# Redesigning a minibinder against a DUF4143 domain, swap by swap

The target is a DUF4143 domain-containing protein from Pyrococcus furiosus, and the binder is a 66-residue minibinder.

Target sequence: MLTLTFLHNDGVKDTGHRIENIVALELLRRKYYQEPRLEIRYWMDSKGEVDFVVLTGFEVKELIQVSYSIDDIETKQREVGALLRASRLLKCNNLTVVTWDYEGTEVYKGKRVRFVPLWKWLLG

Starting design: QIQERLELFIDFVMESPEMWKKFLKLVKKYAPDIDEKKLEKMSEKEKRQFFSQILKKMAEKELEKQ

In silico complex, binder last:
Amino acid sequence: MLTLTFLHNDGVKDTGHRIENIVALELLRRKYYQEPRLEIRYWMDSKGEVDFVVLTGFEVKELIQVSYSIDDIETKQREVGALLRASRLLKCNNLTVVTWDYEGTEVYKGKRVRFVPLWKWLLG
Amino acid sequence: QIQERLELFIDFVMESPEMWKKFLKLVKKYAPDIDEKKLEKMSEKEKRQFFSQILKKMAEKELEKQ
Repeated sequence: MLTLTFLHNDGVKDTGHRIENIVALELLRRKYYQEPRLEIRYWMDSKGEVDFVVLTGFEVKELIQVSYSIDDIETKQREVGALLRASRLLKCNNLTVVTWDYEGTEVYKGKRVRFVPLWKWLLG
Repeated sequence: QIQERLELFIDFVMESPEMWKKFLKLVKKYAPDIDEKKLEKMSEKEKRQFFSQILKKMAEKELEKQ
């Protein structure tokens, strides 16, 4: 079972972890106020991880990666690679990367990955 | 509901000077007439109210595109 525990320890100045905390809090708000049957989980394999797996019952509805910046191509490939592997195993093609300010839709191995800025993801 | 999300985002931005600077660059796309000197003189409460209104307008504009 994936935990819903927030990383509220803000002693770390890693902006990526802070964005992860914001996303976690918003997903819990959606669960509490709108969709009580949502489950928010975490996925990992030997090569990496996906920060959030959003599911209802047996259906995985969305896979969410958090990355402050995707300017570094190696970082981008690693983050997207994990999403693609999780997508295949969990049979979910709703793939989202929450970033600070990059917005776009890109296609990798026939699958669409949406890049959404935090402010837009949170408020939209 | 949206107010809670606005405050969450604003708390995040106001936690560090680095995020503050990045946020100002983002906001200037939607409100290019912002005077940074005027912002520096605002209290924390005034800044929160000001940016809350701007973020609401940004979100409204995005909904209009849909």

Every structure and binding effect described here is computed from models; none has been measured.

## 1. Arg5 to Glu with Tyr30 to Arg

If a variant with Arg5 to Glu and Tyr30 to Arg were built, would it beat the working design, here the starting one? Probably not; it is predicted to bind worse. Arg5, on the binder's first helix, packs on the target's Glu26, Arg29 and Leu122 and hydrogen-bonds to the backbone of Leu122. Glu5 gains a salt bridge with the target's Arg29, but it now sits near the like charge of Glu26 and loses the backbone bond. On helix 2, residue 30 rests on the target's Trp119 before and after. The trouble may lie in the reversed charge beside Glu26, though the two swaps are not separated. The working design stays as it was.

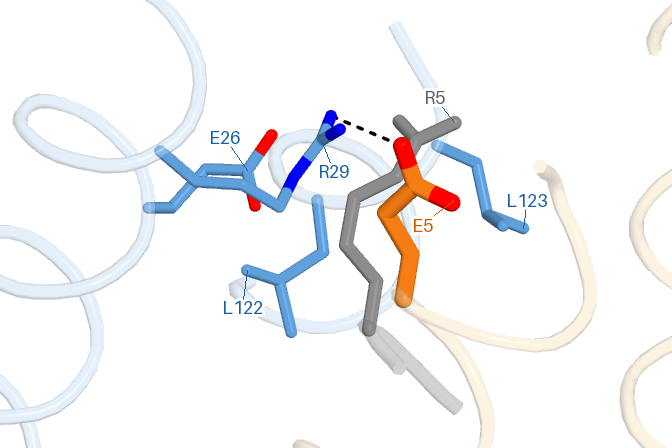
Arg5 to Glu on the binder, with the old side chain in gray, the new one in orange and the target's Glu26, Arg29, Leu122 and Leu123 in blue. These views use one predicted model apiece and draw its polar contacts as dashes; the text goes by what most predictions agree on, which may be fewer bonds.

## 2. Leu8 to Pro, Lys22 to Glu and Ala59 to Tyr

What do Leu8 to Pro, Lys22 to Glu and Ala59 to Tyr, made together, do to the binder's affinity? They are predicted to raise it. The clearest change is on helix 4, where Ala59 hardly reaches the target's Trp119, while Tyr59 packs on Trp119, Leu123 and Gly124 and hydrogen-bonds to the backbone of Leu123. On helix 2, Glu22 keeps the hydrogen bond to the target's Tyr68 and the packing on Trp100. On helix 1, Pro8 keeps Leu25 but gives up Ile22. The added aromatic surface at 59 is a plausible source of the gain, but no variant isolates it. All three swaps carry forward.

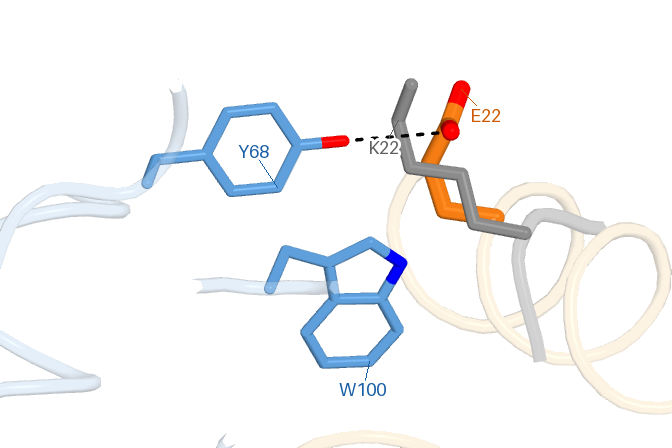
Lys22 to Glu on the binder, near the target's Tyr68 and Trp100.

## 3. Leu6 to Pro, Glu18 to Gln and Met58 to Lys

True or false: relative to the working design, Leu6 to Pro, Glu18 to Gln and Met58 to Lys would together favor binding. False; the prediction is much weaker binding. In the working design, Leu6 on helix 1 packs on the target's Leu123, Glu18 on helix 2 touches Val12, and Met58 on helix 4 lies against Trp119. The model finds no dependable placement for the variant, so its new contacts can't be read. Losing two greasy side chains, one of them to a charged lysine, may well hurt, but the blame can't be divided. None of the three is kept.

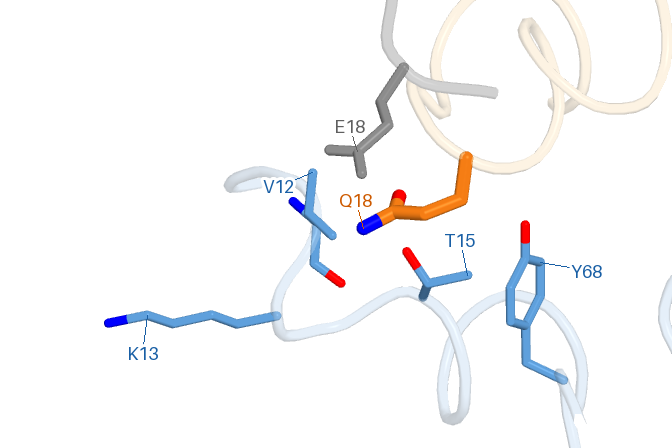
Glu18 to Gln, with the variant laid onto the earlier design's pose, near the target's Val12, Lys13, Thr15 and Tyr68.

## 4. Glu18 to Asp with Leu26 to Ile

Would a binder with Glu18 to Asp and Leu26 to Ile outdo the working design? Probably not; the two are predicted to be about even. Both positions are on helix 2. Asp18 loses the earlier touch on the target's Val12. Ile26 still packs on Trp119 and also reaches Trp100 and Asp101. Leucine and isoleucine are similar in size and greasiness, which fits a result this flat. The working design is unchanged.

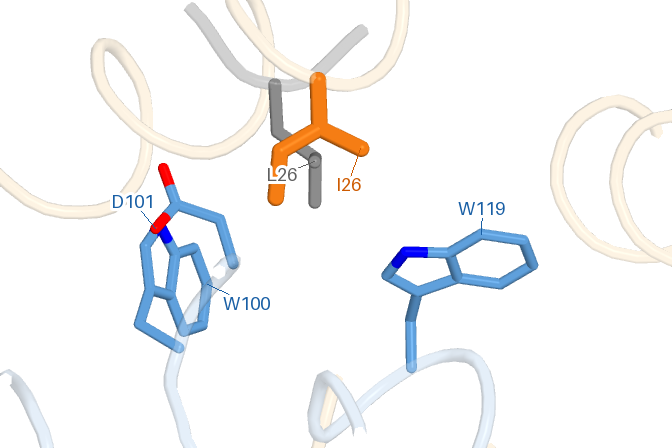
Leu26 to Ile on the binder, beside the target's Trp100, Asp101 and Trp119.

## 5. Arg5 to Glu, Phe9 to Ile and Tyr59 to Arg

What happens to affinity when Arg5 becomes Glu, Phe9 becomes Ile and Tyr59 becomes Arg? It is predicted to fall sharply. Glu5 forms a salt bridge with the target's Arg29 but loses its packing and the hydrogen bond to the backbone of Leu123. Arg59 keeps only Leu123, where Tyr59 also covered Trp119 and Gly124. Ile9, on helix 1, touches the same four target residues as Phe9: Trp100, Leu118, Trp119 and Leu122. The visible losses are therefore at 5 and 59, though the contacts can't prove that Ile9 is harmless. All three swaps are dropped.

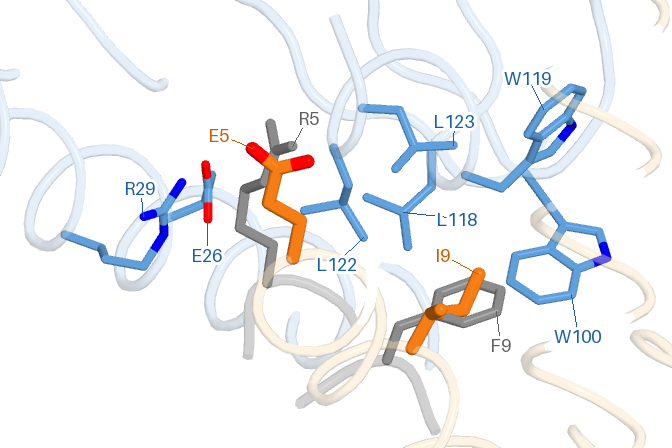
Arg5 to Glu and Phe9 to Ile on the binder, near the target's Glu26, Arg29, Trp100, Leu118, Trp119, Leu122 and Leu123.

## 6. Phe9 to Leu

True or false: changing Phe9 to Leu, and nothing else, would favor binding. True, according to the prediction. Leu9 still packs on the target's Trp100, Trp119 and Leu122, giving up only Leu118. Nearby, Pro8 now reaches Ile22 and Phe12 reaches Thr15. A smaller greasy side chain may let its neighbors settle closer, though that is only an inference. Leu9 joins the working design.

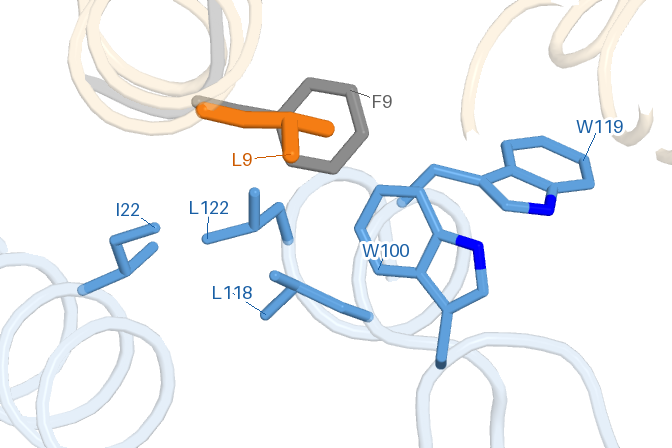
Phe9 to Leu on the binder, near the target's Ile22, Trp100, Leu118, Trp119 and Leu122.

## 7. Arg5 to Phe

Suppose Arg5 alone became Phe: would the variant bind better than the working design? Probably not; it is predicted to fall far short. Arg5 makes a salt bridge with the target's Glu26 and hydrogen bonds to the backbone of Leu122 and Leu123. Phe5 still packs on Arg29, Leu122 and Leu123, but it can make none of those polar contacts. With one swap to judge, the likely reading is that position 5 needs more than greasy surface. Arg5 stays.

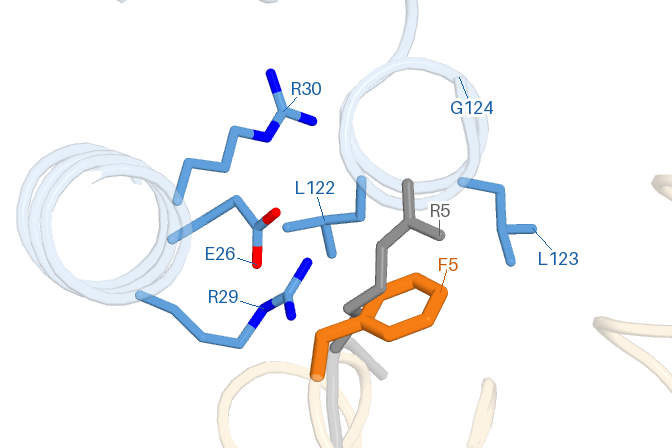
Arg5 to Phe on the binder, near the target's Glu26, Arg29, Arg30, Leu122, Leu123 and Gly124.

## 8. Tyr59 to Phe

What does Tyr59 to Phe do to affinity? Nothing meaningful, by prediction. In the current model Tyr59 packs on the target's Leu123, and Phe59 spreads over Trp119, Lys120, Leu123 and Gly124. Arg5, meanwhile, loses its packing on Leu123. The ring seems to matter more here than the hydroxyl that phenylalanine lacks. Tyr59 remains in the working design.

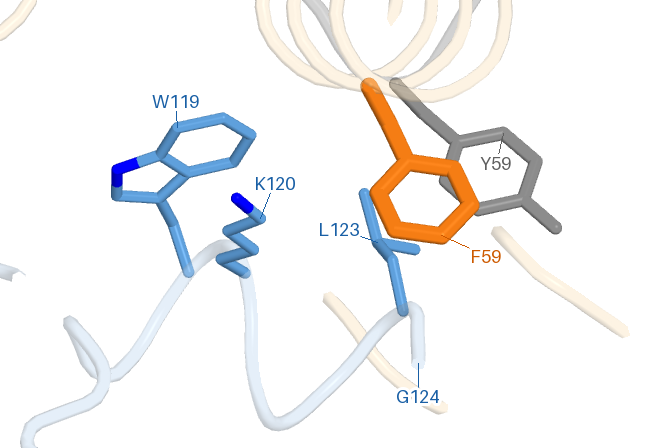
Tyr59 to Phe on the binder, near the target's Trp119, Lys120, Leu123 and Gly124.

## 9. Arg5 to Glu, Leu6 to Gly and Asp11 to Tyr

True or false: Arg5 to Glu, Leu6 to Gly and Asp11 to Tyr would together favor binding. False; they are predicted to disfavor it strongly. All three positions are on helix 1. Arg5 holds the target's Glu26 and the backbone of Leu122 and Leu123, Leu6 packs on Leu123, and Asp11 only grazes Arg18. The variant has no reliable modelled pose, so there are no new contacts to compare. Giving up both the positive charge at 5 and the greasy side chain at 6 is a reasonable suspicion, not a demonstrated cause. The working design holds.

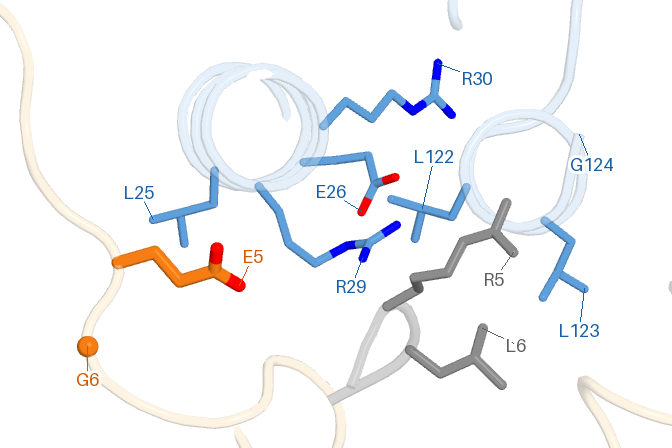
Arg5 to Glu and Leu6 to Gly, with the variant laid onto the earlier design's pose, near the target's Leu25, Glu26, Arg29, Arg30, Leu122, Leu123 and Gly124.

## 10. Arg5 to Glu with Leu26 to Tyr

Would Arg5 to Glu and Leu26 to Tyr make a stronger binder than the working design? Probably not; weaker binding is expected. Glu5 again pairs with the target's Arg29 but loses the salt bridge with Glu26 and the backbone hydrogen bonds. Tyr26 gains a hydrogen bond to Trp119 and packing on Asp101, yet gives up Trp100. The losses at 5 may outweigh the gains at 26, but the swaps came as a pair. Neither is kept.

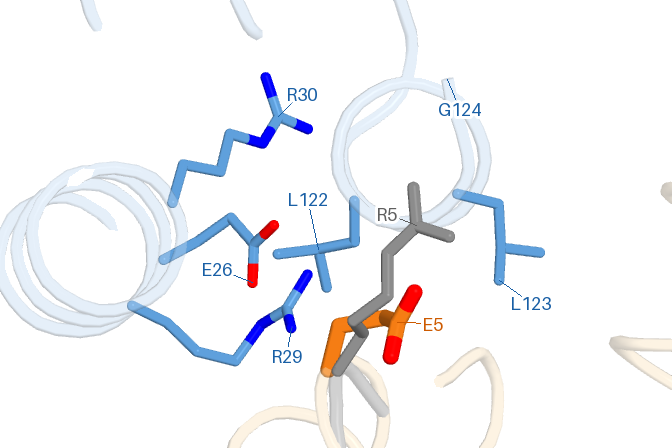
Arg5 to Glu on the binder, near the target's Glu26, Arg29, Arg30, Leu122, Leu123 and Gly124.

## 11. Tyr59 to His

How does Tyr59 to His change the binder's affinity? Hardly at all, by prediction. Both side chains pack on the target's Leu123. Histidine is smaller and more polar than tyrosine but still an aromatic ring, which may be why it is tolerated. Tyr59 stays.

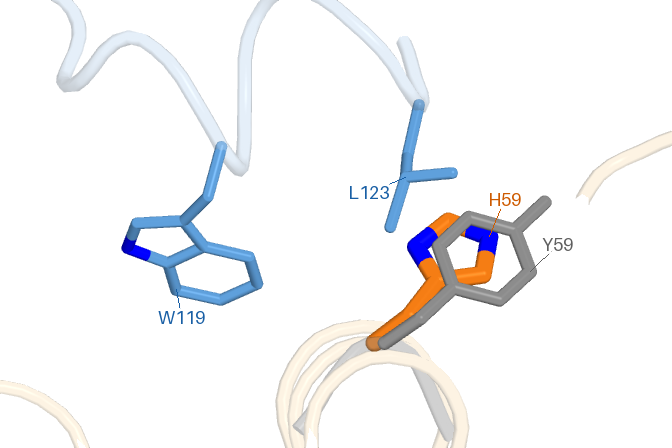
Tyr59 to His on the binder, near the target's Trp119 and Leu123.

## 12. Glu62 to Ser

True or false: Glu62 to Ser would favor binding. True, as predicted, even though contacts disappear. On helix 4, Glu62 packs on the target's Trp119 and Lys120 and makes a salt bridge with Lys120, but it also sits near the like charge of Glu103. Ser62 only grazes Lys120. Relief from the repulsion by Glu103 may be worth more than the lost salt bridge. Ser62 is carried forward.

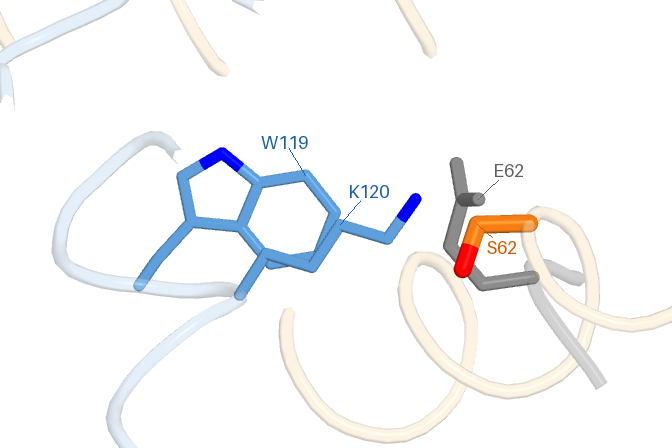
Glu62 to Ser on the binder, near the target's Trp119 and Lys120.

## 13. Tyr30 to Asn

With Tyr30 changed to Asn, would the binder improve on the working design? Probably not; they are predicted to come out level. Tyr30, on helix 2, packs on the target's Trp119, and the smaller Asn30 scarcely meets it. Losing that contact costs little in the prediction, so it probably contributes little. Tyr30 is retained.

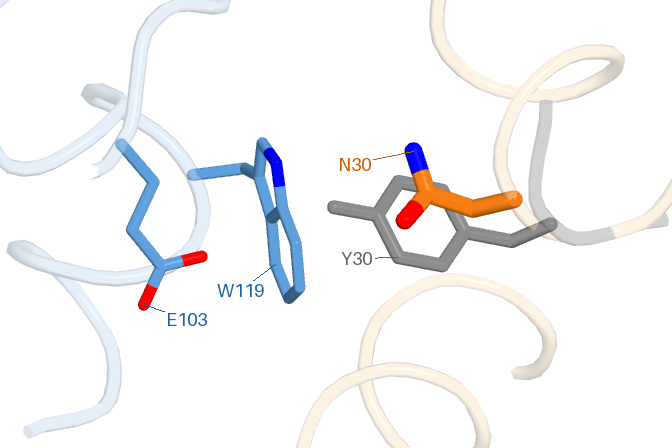
Tyr30 to Asn on the binder, near the target's Glu103 and Trp119.

## 14. Ile2 to Ala with Phe23 to Met

What do Ile2 to Ala and Phe23 to Met do to affinity as a pair? They are predicted to raise it. Ala2, on helix 1, nearly loses the target's Leu123, which Ile2 packed on. Met23, on helix 2, keeps Phe23's place against Trp100. Elsewhere, Glu22 regains its hydrogen bond to Tyr68 and Tyr59 packs on Trp119, while Tyr30 leaves Trp119. Methionine is flexible and greasy, so it suits a broad tryptophan, but the contacts don't show which swap helps. Both join the working design.

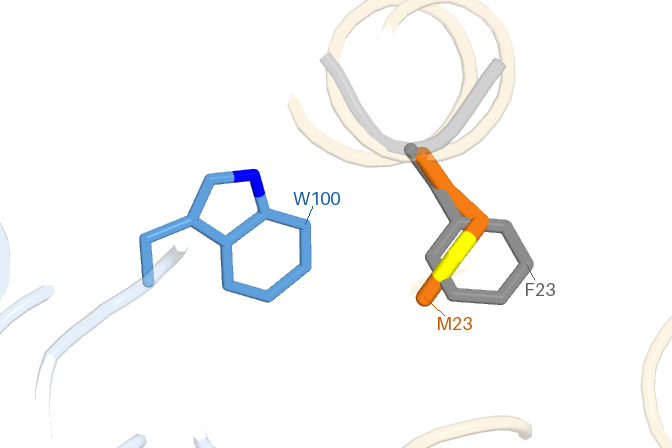
Phe23 to Met on the binder, against the target's Trp100.

## 15. Ala2 to Ile, Arg5 to Gly and Leu26 to His

True or false: Ala2 to Ile, Arg5 to Gly and Leu26 to His would together favor binding. False; the prediction is weaker binding. Gly5 has no side chain to replace Arg5's packing or its hydrogen bond to the backbone of the target's Leu123. His26 keeps Asp101 and Trp119 but loses Trp100, and Ile2 finds no steady contact. The stripped position 5 is the most visible loss, though not an isolated one. All three are set aside.

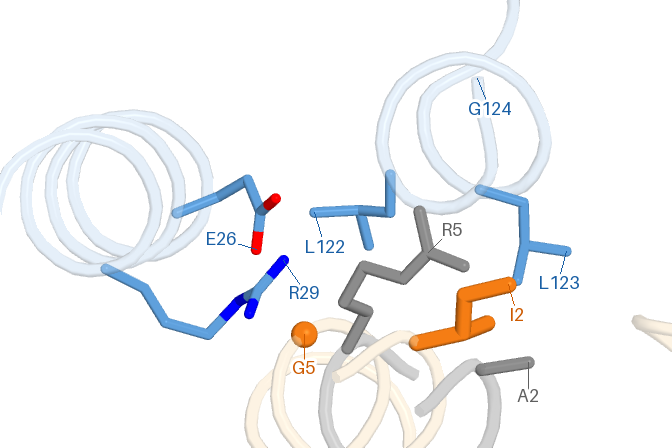
Arg5 to Gly and Ala2 to Ile on the binder, near the target's Glu26, Arg29, Leu122, Leu123 and Gly124.

## 16. Met14 to Leu with Phe51 to Leu

Would Met14 to Leu and Phe51 to Leu lift the binder above the working design? Probably not; a tie is predicted. Met14 on helix 1 and Phe51 on helix 4 have no steady contact with the target, and neither do their replacements. Swaps between greasy residues away from the interface would be expected to matter little. The working design stands.

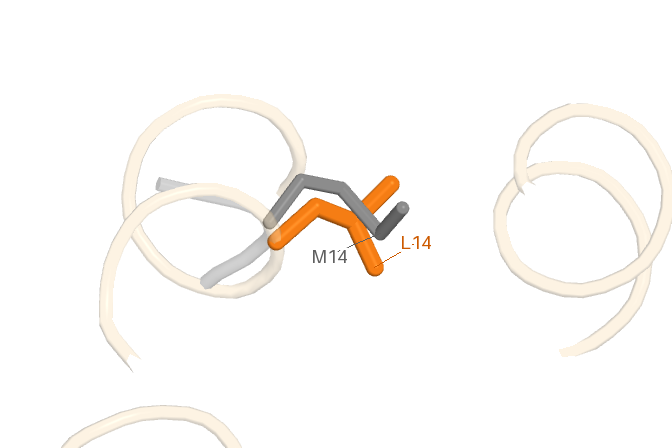
Met14 to Leu on the binder, with no target residue close enough to be drawn.

## 17. Leu26 to Ile

What does Leu26 to Ile do to affinity on its own? Nothing meaningful, by prediction. Both side chains pack on the target's Trp100, Asp101 and Trp119, so one branched greasy residue seems to stand in for the other. Leu26 stays.

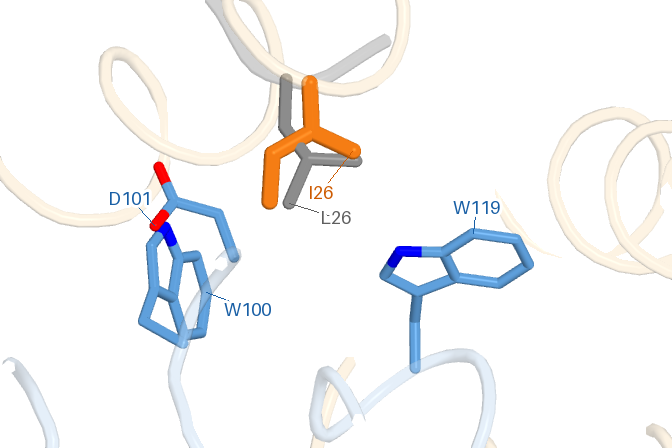
Leu26 to Ile on the binder, beside the target's Trp100, Asp101 and Trp119.

## 18. Arg5 to Lys with Leu6 to Val

True or false: Arg5 to Lys and Leu6 to Val would together favor binding. False; binding is predicted to be essentially unaffected. Lys5 keeps a positive charge, forming a salt bridge with the target's Glu26, though it loses the hydrogen bond to the backbone of Leu123. Val6 packs on Leu122 and Leu123, just as Leu6 does. Keeping the charge at 5 and the greasy character at 6 probably explains the even result. Neither swap is adopted.

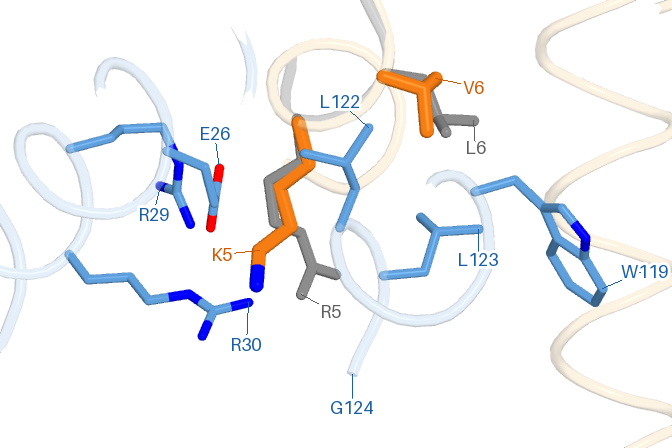
Arg5 to Lys and Leu6 to Val on the binder, near the target's Glu26, Arg29, Arg30, Trp119, Leu122, Leu123 and Gly124.

## The best design

The best design is the one reached with Ile2 to Ala and Phe23 to Met, on top of Leu8 to Pro, Phe9 to Leu, Lys22 to Glu, Ala59 to Tyr and Glu62 to Ser. It is predicted to bind far better than the starting design, with a confidently modelled interface.

Final design: QAQERLEPLIDFVMESPEMWKEMLKLVKKYAPDIDEKKLEKMSEKEKRQFFSQILKKMYEKSLEKQ

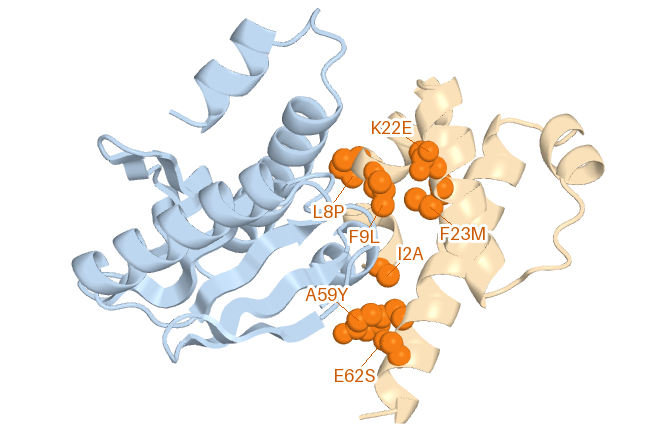
The whole final complex, with the target in pale blue, the binder in pale orange and the side chains that differ from the start as orange spheres.

## What this target wants from a binder

The predictions favor a positive charge at binder position 5, close to the target's Glu26 and the backbone of its last leucines. Phe there is much worse on its own, and Glu and Gly appear only in losing combinations. Lys, tried with a swap at 6, holds even.

Around that charge, the target offers a greasy surface built on Trp100, Trp119, Leu122 and Leu123. Position 6 favors a greasy side chain such as Leu or Val; Pro and Gly appear there only in variants predicted to be far worse. Leu is preferred to Phe at 9. Leu and Ile are interchangeable at 26, while Tyr and His there came only in weaker combinations. Met works at 23, though its own share of the gain is unknown.

At 59, an aromatic ring is the safe choice: Tyr, Phe and His come out about equal, while Arg was part of a much weaker trio. At 62, the predictions favor small, uncharged Ser over Glu, which sits near the target's Glu103. That trial carries a wider lesson: a salt bridge is not automatically worth keeping when a like charge is close by.